Nanobody variants against a Pseudomonas HEAT repeat protein

The target was a HEAT repeat-containing protein from Pseudomonas: MMNYQAPQPYNKRALEKAFASRDVKSICEALVSVALNDPDWRWAQSKCLEFLRNESPDVRGLAATCLGHIARIHRQLDKEKVLIALREHLDDNIISGQIADALDDIDMFLR

The starting binder was a nanobody (VHH): QLQLQESGPGLVKPSETLSLTCTVSGGYGSISVRSWGWIRQPPGKGLEWIGHIDSSRSTNYNPSLENRVTISVDTSKNQFSLKLSSVTAADTAVYYCARVGPGLLGPLSFSYRGQGTLVTVSS

Residues are numbered sequentially along each chain, not by an antibody scheme. All structures and effects on binding were computed, and none was tested at the bench.

The starting nanobody sat on an acidic, helical stretch of the target. Its Arg34, in CDR1, formed salt bridges with target Asp101 and Asp104, and its Arg99, in CDR3, with Asp101 and Asp105. Around these charges, binder Tyr28 lay across target Ala100, Leu103, Asp104 and Asp107, binder Val33 rested on target Gly97, and binder Gln1, Leu2 and Tyr112 gathered at target Met108. This design was the first template, meaning the best design so far, from which each mutant was made.

The first mutant combined Gly27 to Tyr in CDR1 with Arg99 to Gln. The glycine had grazed target Asp104, while the arginine had paired with Asp101 and Asp105. Compared with the template, its predicted binding was far worse. The binder could not be placed with confidence. Glutamine cannot form salt bridges, which was a plausible cause, though the bulk added at position 27 may also have mattered.

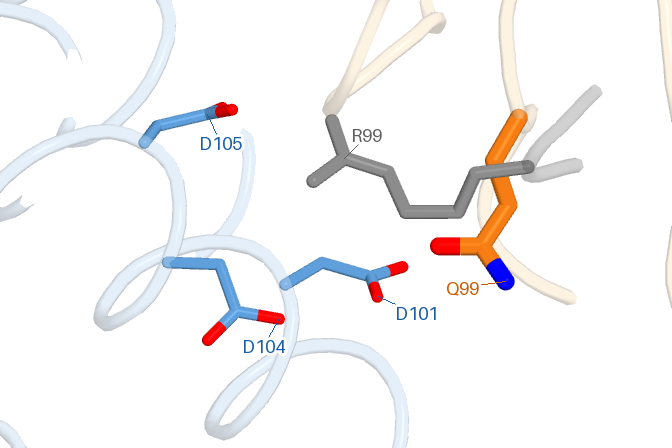
Arg99 to Gln, with the old side chain in gray, the new one in orange, and target Asp101, Asp104 and Asp105 in blue. Here and below, any dashes link polar atoms that lie close in one sampled model; the discussion ignores those that don't recur across predictions.

Ser111 to Glu put an acid at a CDR3 position that had lightly touched target Arg72. With this substitution, the complex was expected to be about as stable as before. The pose shifted, but the glutamate still only brushed Arg72, and the opposite charges formed no salt bridge.

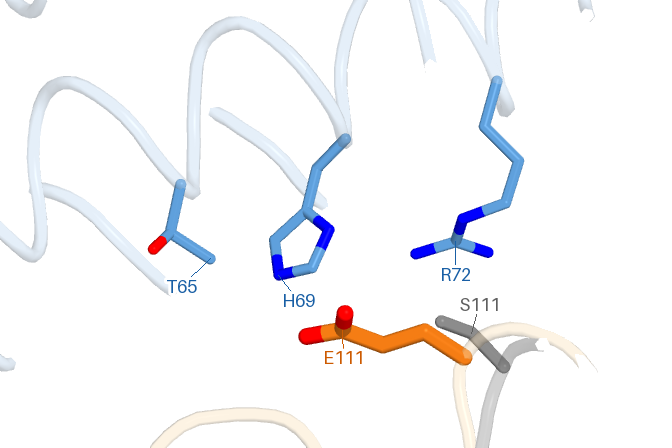
Ser111 to Glu, with target Thr65, His69 and Arg72.

Ser109 to Asn changed a CDR3 residue that had no lasting contact with the target. With asparagine in place, the modelled binder appeared to match the template. The new side chain found no partner either, and a hydrogen bond gained between binder Ser111 and target Arg72 brought no evident advantage.

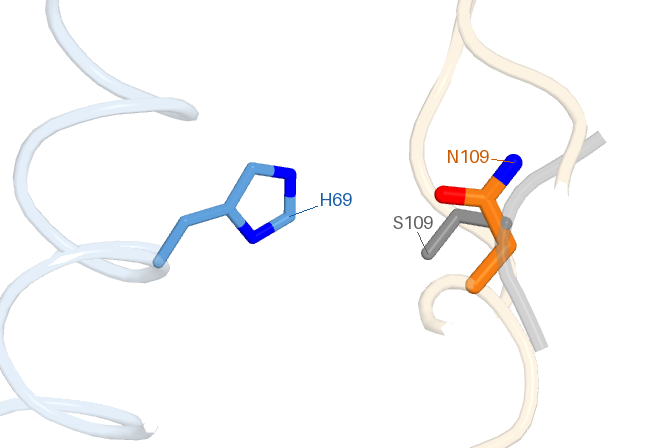
Ser109 to Asn, with target His69.

Val100 to Thr, in CDR3, exchanged a methyl for a hydroxyl on a residue that just reached target Asp101. This left predicted affinity essentially as it was. Threonine made the same glancing contact, probably because it has nearly the shape of valine.

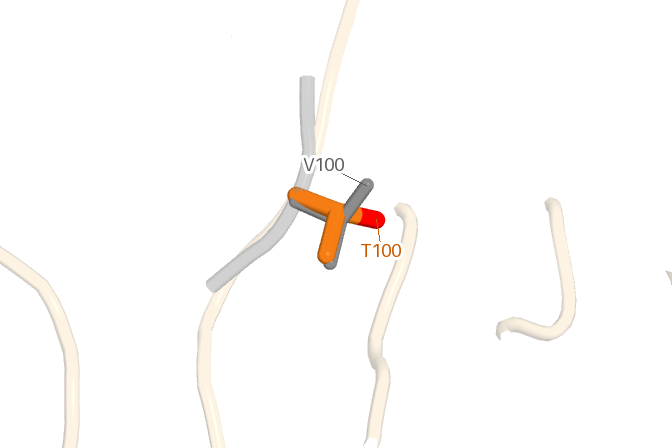
Val100 to Thr, with no target residue near enough to draw.

Arg34 to Tyr came together with Tyr112 to Phe in CDR3. The arginine had lain against target Ala100 while bridging Asp101 and Asp104, and the tyrosine had leaned on target Met108. Set against the template, the mutant was predicted to bind far worse. No reliable pose emerged. Losing a positive charge between two aspartates seemed the likelier cause, although this pair could not separate the substitutions.

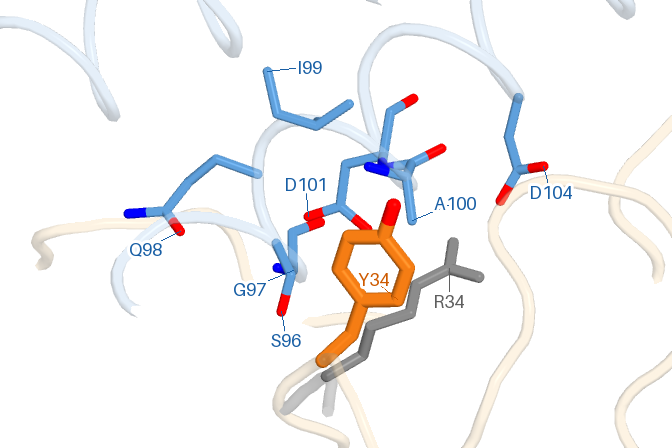
Arg34 to Tyr, laid onto the template's pose, with target residues including Ala100, Asp101 and Asp104.

Leu105 to Met altered a CDR3 residue in marginal contact with target Leu62. Given methionine there, the complex was computed to be about equally stable. The side chain now skimmed target Tyr4, apparently trading one light contact for another.

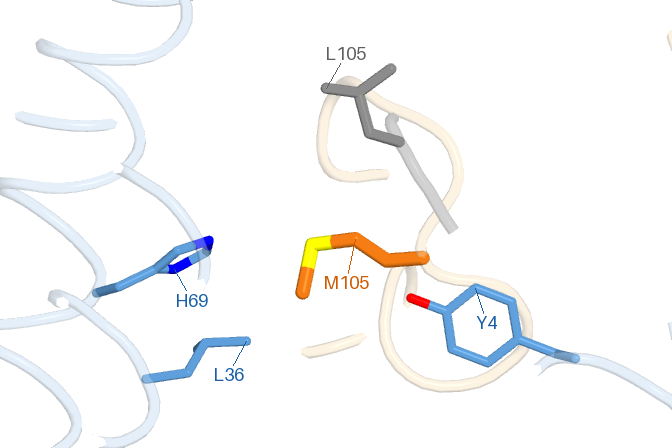
Leu105 to Met, with the old binder laid onto the new pose, near target Tyr4, Leu36 and His69.

Arg34 to His changed, on its own, the residue that bridged target Asp101 and Asp104. Carrying histidine, the modelled binder fell far short of the template, and its placement was uncertain. Histidine is shorter than arginine and mostly uncharged at neutral pH. Together with the tyrosine mutant, this suggested that a ring could not replace a long, positive side chain here.

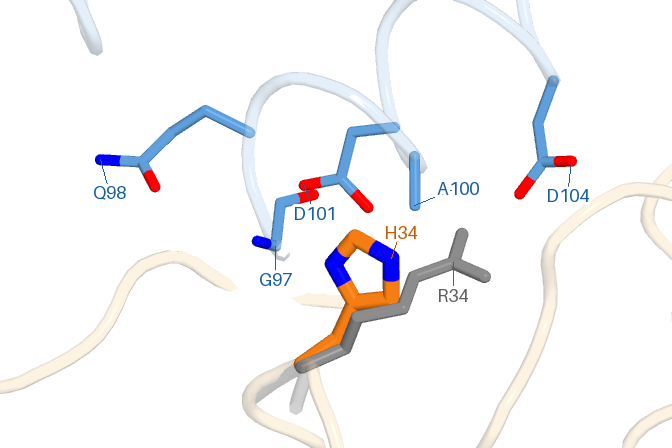
Arg34 to His, laid onto the template's pose, with target Gly97, Gln98, Ala100, Asp101 and Asp104.

Arg99 to Asn was paired with Pro102 to Asn, both in CDR3. The arginine had engaged target Asp101 and Asp105, and the proline had grazed target Gln98. The pair weakened predicted affinity and gave no trustworthy pose. Both mutants lacking Arg99 had thus lost ground, consistent with a need for its charge, but removing the proline could also have loosened the loop.

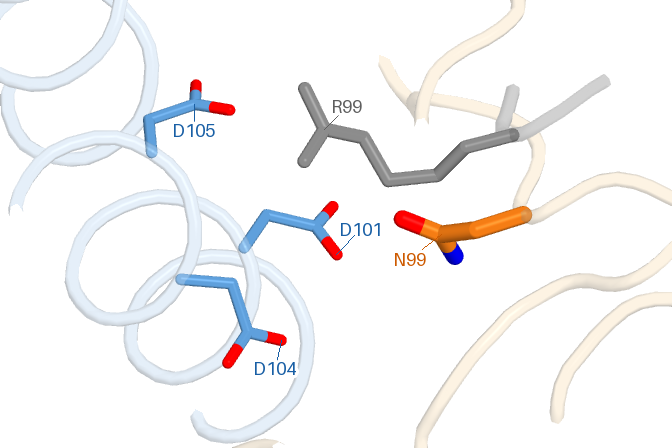
Arg99 to Asn, with target Asp101, Asp104 and Asp105.

Val33 to Glu replaced the CDR1 residue resting on target Gly97. Its computed binding was judged equivalent to the template's. The glutamate only brushed target Ser96 and Gly97, while binder Gln1 gained packing against target Asp107. Either the valine contributed little or the new contact made up for it.

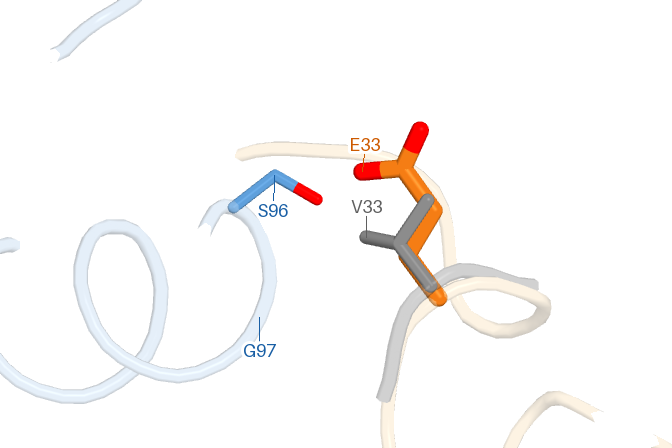
Val33 to Glu, with target Ser96 and Gly97.

Ser109 to Leu put a hydrophobic side chain where serine had no steady partner on the target. With leucine, the complex was expected to be more stable, and this mutant became the template. Leucine made no steady contact either, so the contacts did not explain why it helped when asparagine had not.

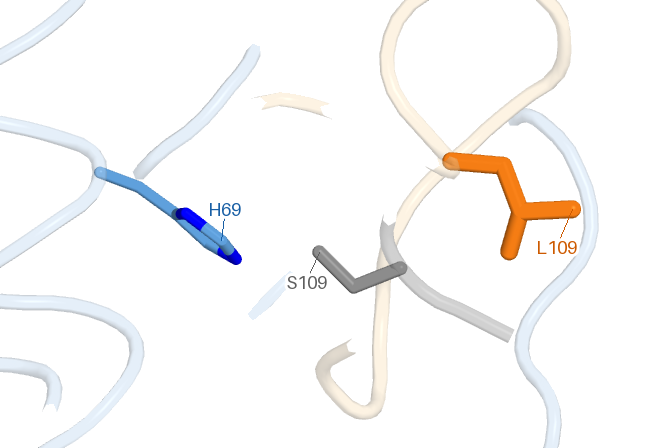
Ser109 to Leu, with target His69.

Gly101 to Thr added a side chain at a CDR3 position that had not engaged the target. With threonine in place, the binder was predicted to outbind the template, and the substitution was kept. The pose shifted and the threonine settled against target His69. It probably supplied packing that glycine could not, and may also have stiffened the loop.

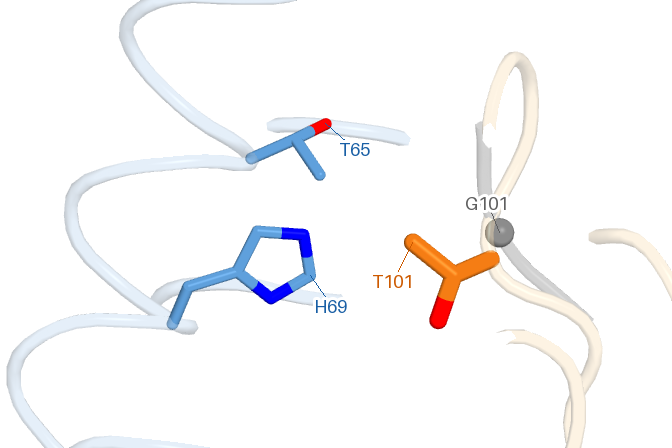
Gly101 to Thr, with target Thr65 and His69.

Tyr28 to Ile was combined with Leu105 to Asn. The tyrosine had covered target Ala100, Leu103, Asp104 and Asp107, whereas the leucine had no persistent contact in this template. Predicted affinity dropped sharply. In a shifted pose, isoleucine kept the packing on Leu103 and Asp104 and the backbone hydrogen bond to Asp104, but lost Ala100 and Asp107. The asparagine scarcely reached target Lys25 and Glu29. Loss of the broad aromatic face was a reasonable explanation, though it was not tested alone.

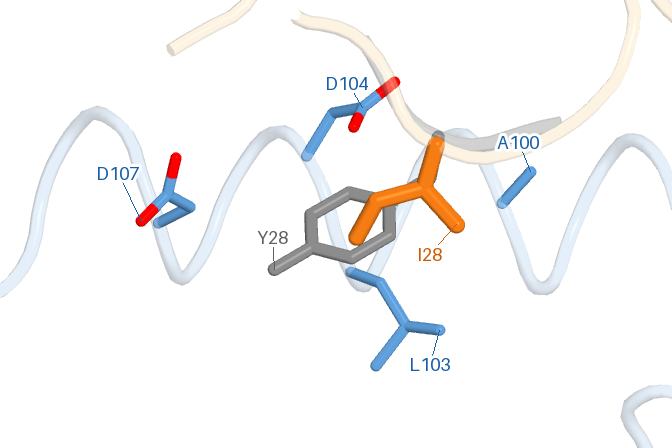
Tyr28 to Ile, with target Ala100, Leu103, Asp104 and Asp107.

Thr101 to Tyr and Leu108 to Ser were made together in CDR3. The threonine had lain against target His69, and the leucine had lacked a stable contact. Against the template, predicted binding was better, and both were carried forward. The tyrosine packed against target Thr65 and His69 and hydrogen-bonded to Arg72 and Asp105, while the serine grazed target Leu36. Binder Pro102 and Leu104 gained packing on target Gln98 and Leu62, respectively, and binder Leu105 formed a main-chain hydrogen bond with target Tyr4, although binder Leu2 lost its packing on target Met108. A ring tipped with a hydroxyl seemed well suited to this partly polar surface, but the serine may have helped the loop settle.

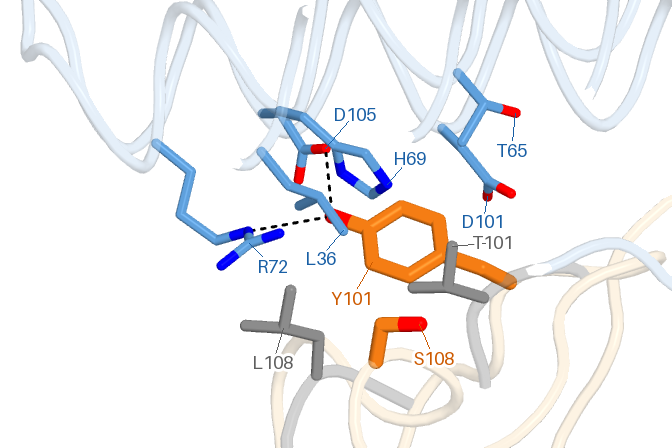
Thr101 to Tyr and Leu108 to Ser, with target Leu36, Thr65, His69, Arg72, Asp101 and Asp105.

Gly103 to Phe and Leu105 to Val changed two CDR3 residues whose backbones were hydrogen-bonded to that of target Tyr4. The leucine had also lain against target Asn3 and Gln5. With both substitutions, the complex was computed to be more stable, and it became the template. Those contacts survived, and the phenylalanine added packing on target Met1 and Gln98. Binder Leu2 regained target Met108, while binder Arg99 lost its packing and salt bridge with target Asp101, and binder Pro102 its packing on Gln98. Surface buried by the new ring may have outweighed these losses, though valine's share was unresolved.

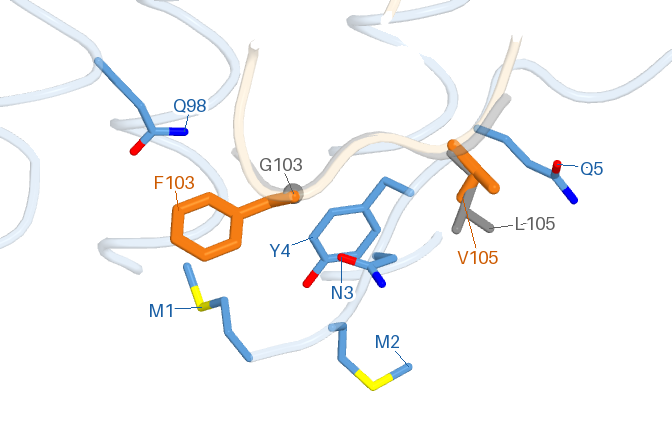
Gly103 to Phe and Leu105 to Val, with target Met1 through Gln5 and Gln98.

Phe103 to Lys and Val105 to Ser made both positions polar. The phenylalanine had contacted target Met1 and Gln98, and the valine Asn3 and Gln5. So changed, the modelled binder appeared to equal the template, which was retained. Both backbone bonds to target Tyr4 held, the lysine formed a salt bridge with target Asp58, and the serine hydrogen-bonded to target Gln5. Binder Pro102 again met target Gln98. Polar contacts apparently compensated for the lost packing.

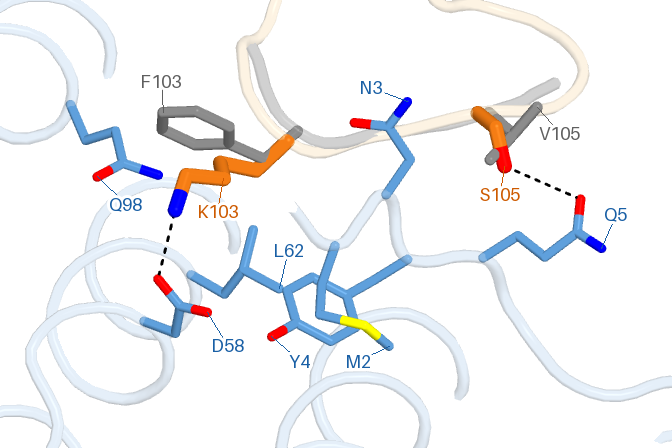
Phe103 to Lys and Val105 to Ser, with target residues including Tyr4, Gln5, Asp58 and Gln98.

Tyr101 to Ile and Phe103 to Gly replaced two rings, the first in contact with target Thr65, His69, Arg72 and Asp105, the second with target Met1 and Gln98. This greatly weakened predicted affinity. Isoleucine only skimmed Thr65, His69 and Asp105, and glycine held no steady contact. Binder Val105 lost target Asn3 and its backbone bond to Tyr4, and binder Leu104 lost target Val32, although binder Tyr112 gained target Phe109. Since Gly103 had bonded to Tyr4 when Tyr101 was present, the tyrosine may have helped hold the whole loop in place.

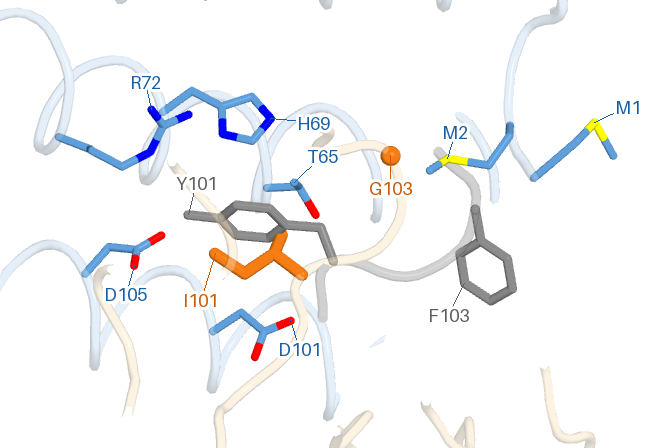
Tyr101 to Ile and Phe103 to Gly, with target residues including Met1, Thr65, His69, Arg72 and Asp105.

The best design overall carried Tyr101, Phe103, Val105, Ser108 and Leu109. It had a confidently modelled interface and was predicted to bind far better than the start.

Its sequence was: QLQLQESGPGLVKPSETLSLTCTVSGGYGSISVRSWGWIRQPPGKGLEWIGHIDSSRSTNYNPSLENRVTISVDTSKNQFSLKLSSVTAADTAVYYCARVYPFLVGPSLFSYRGQGTLVTVSS

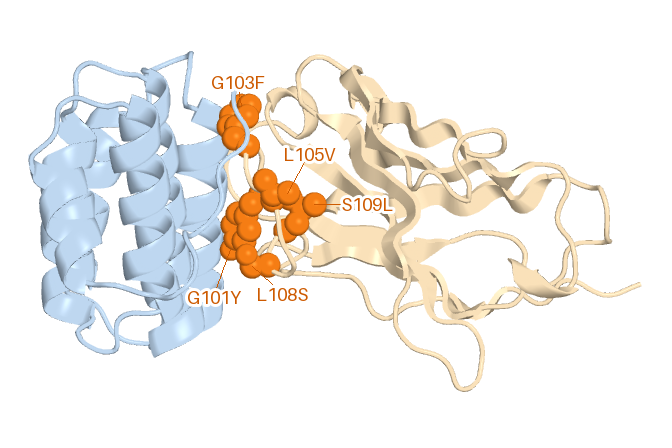
The whole final complex, with the target in pale blue, the binder in pale orange, and side chains that differ from the start as orange spheres.

Taken together, the predictions favored a binder that met the target's aspartates with long, positive side chains, most clearly Arg34 and probably Arg99, flanked by a broad aromatic residue at position 28. In CDR3 they favored tyrosine at 101, packing on target Thr65 and His69 while hydrogen-bonding to Arg72 and Asp105, and leucine at 109 for reasons that remained unclear. They also favored backbone pairing of binder positions 103 and 105 with target Tyr4, where phenylalanine with valine and lysine with serine served about equally. The single substitutions at binder positions 33, 100 and 111 made little predicted difference. The changes to avoid were those that removed either arginine's charge or shrank the tyrosines at 28 and 101, bearing in mind that only the loss of Arg34 was examined alone.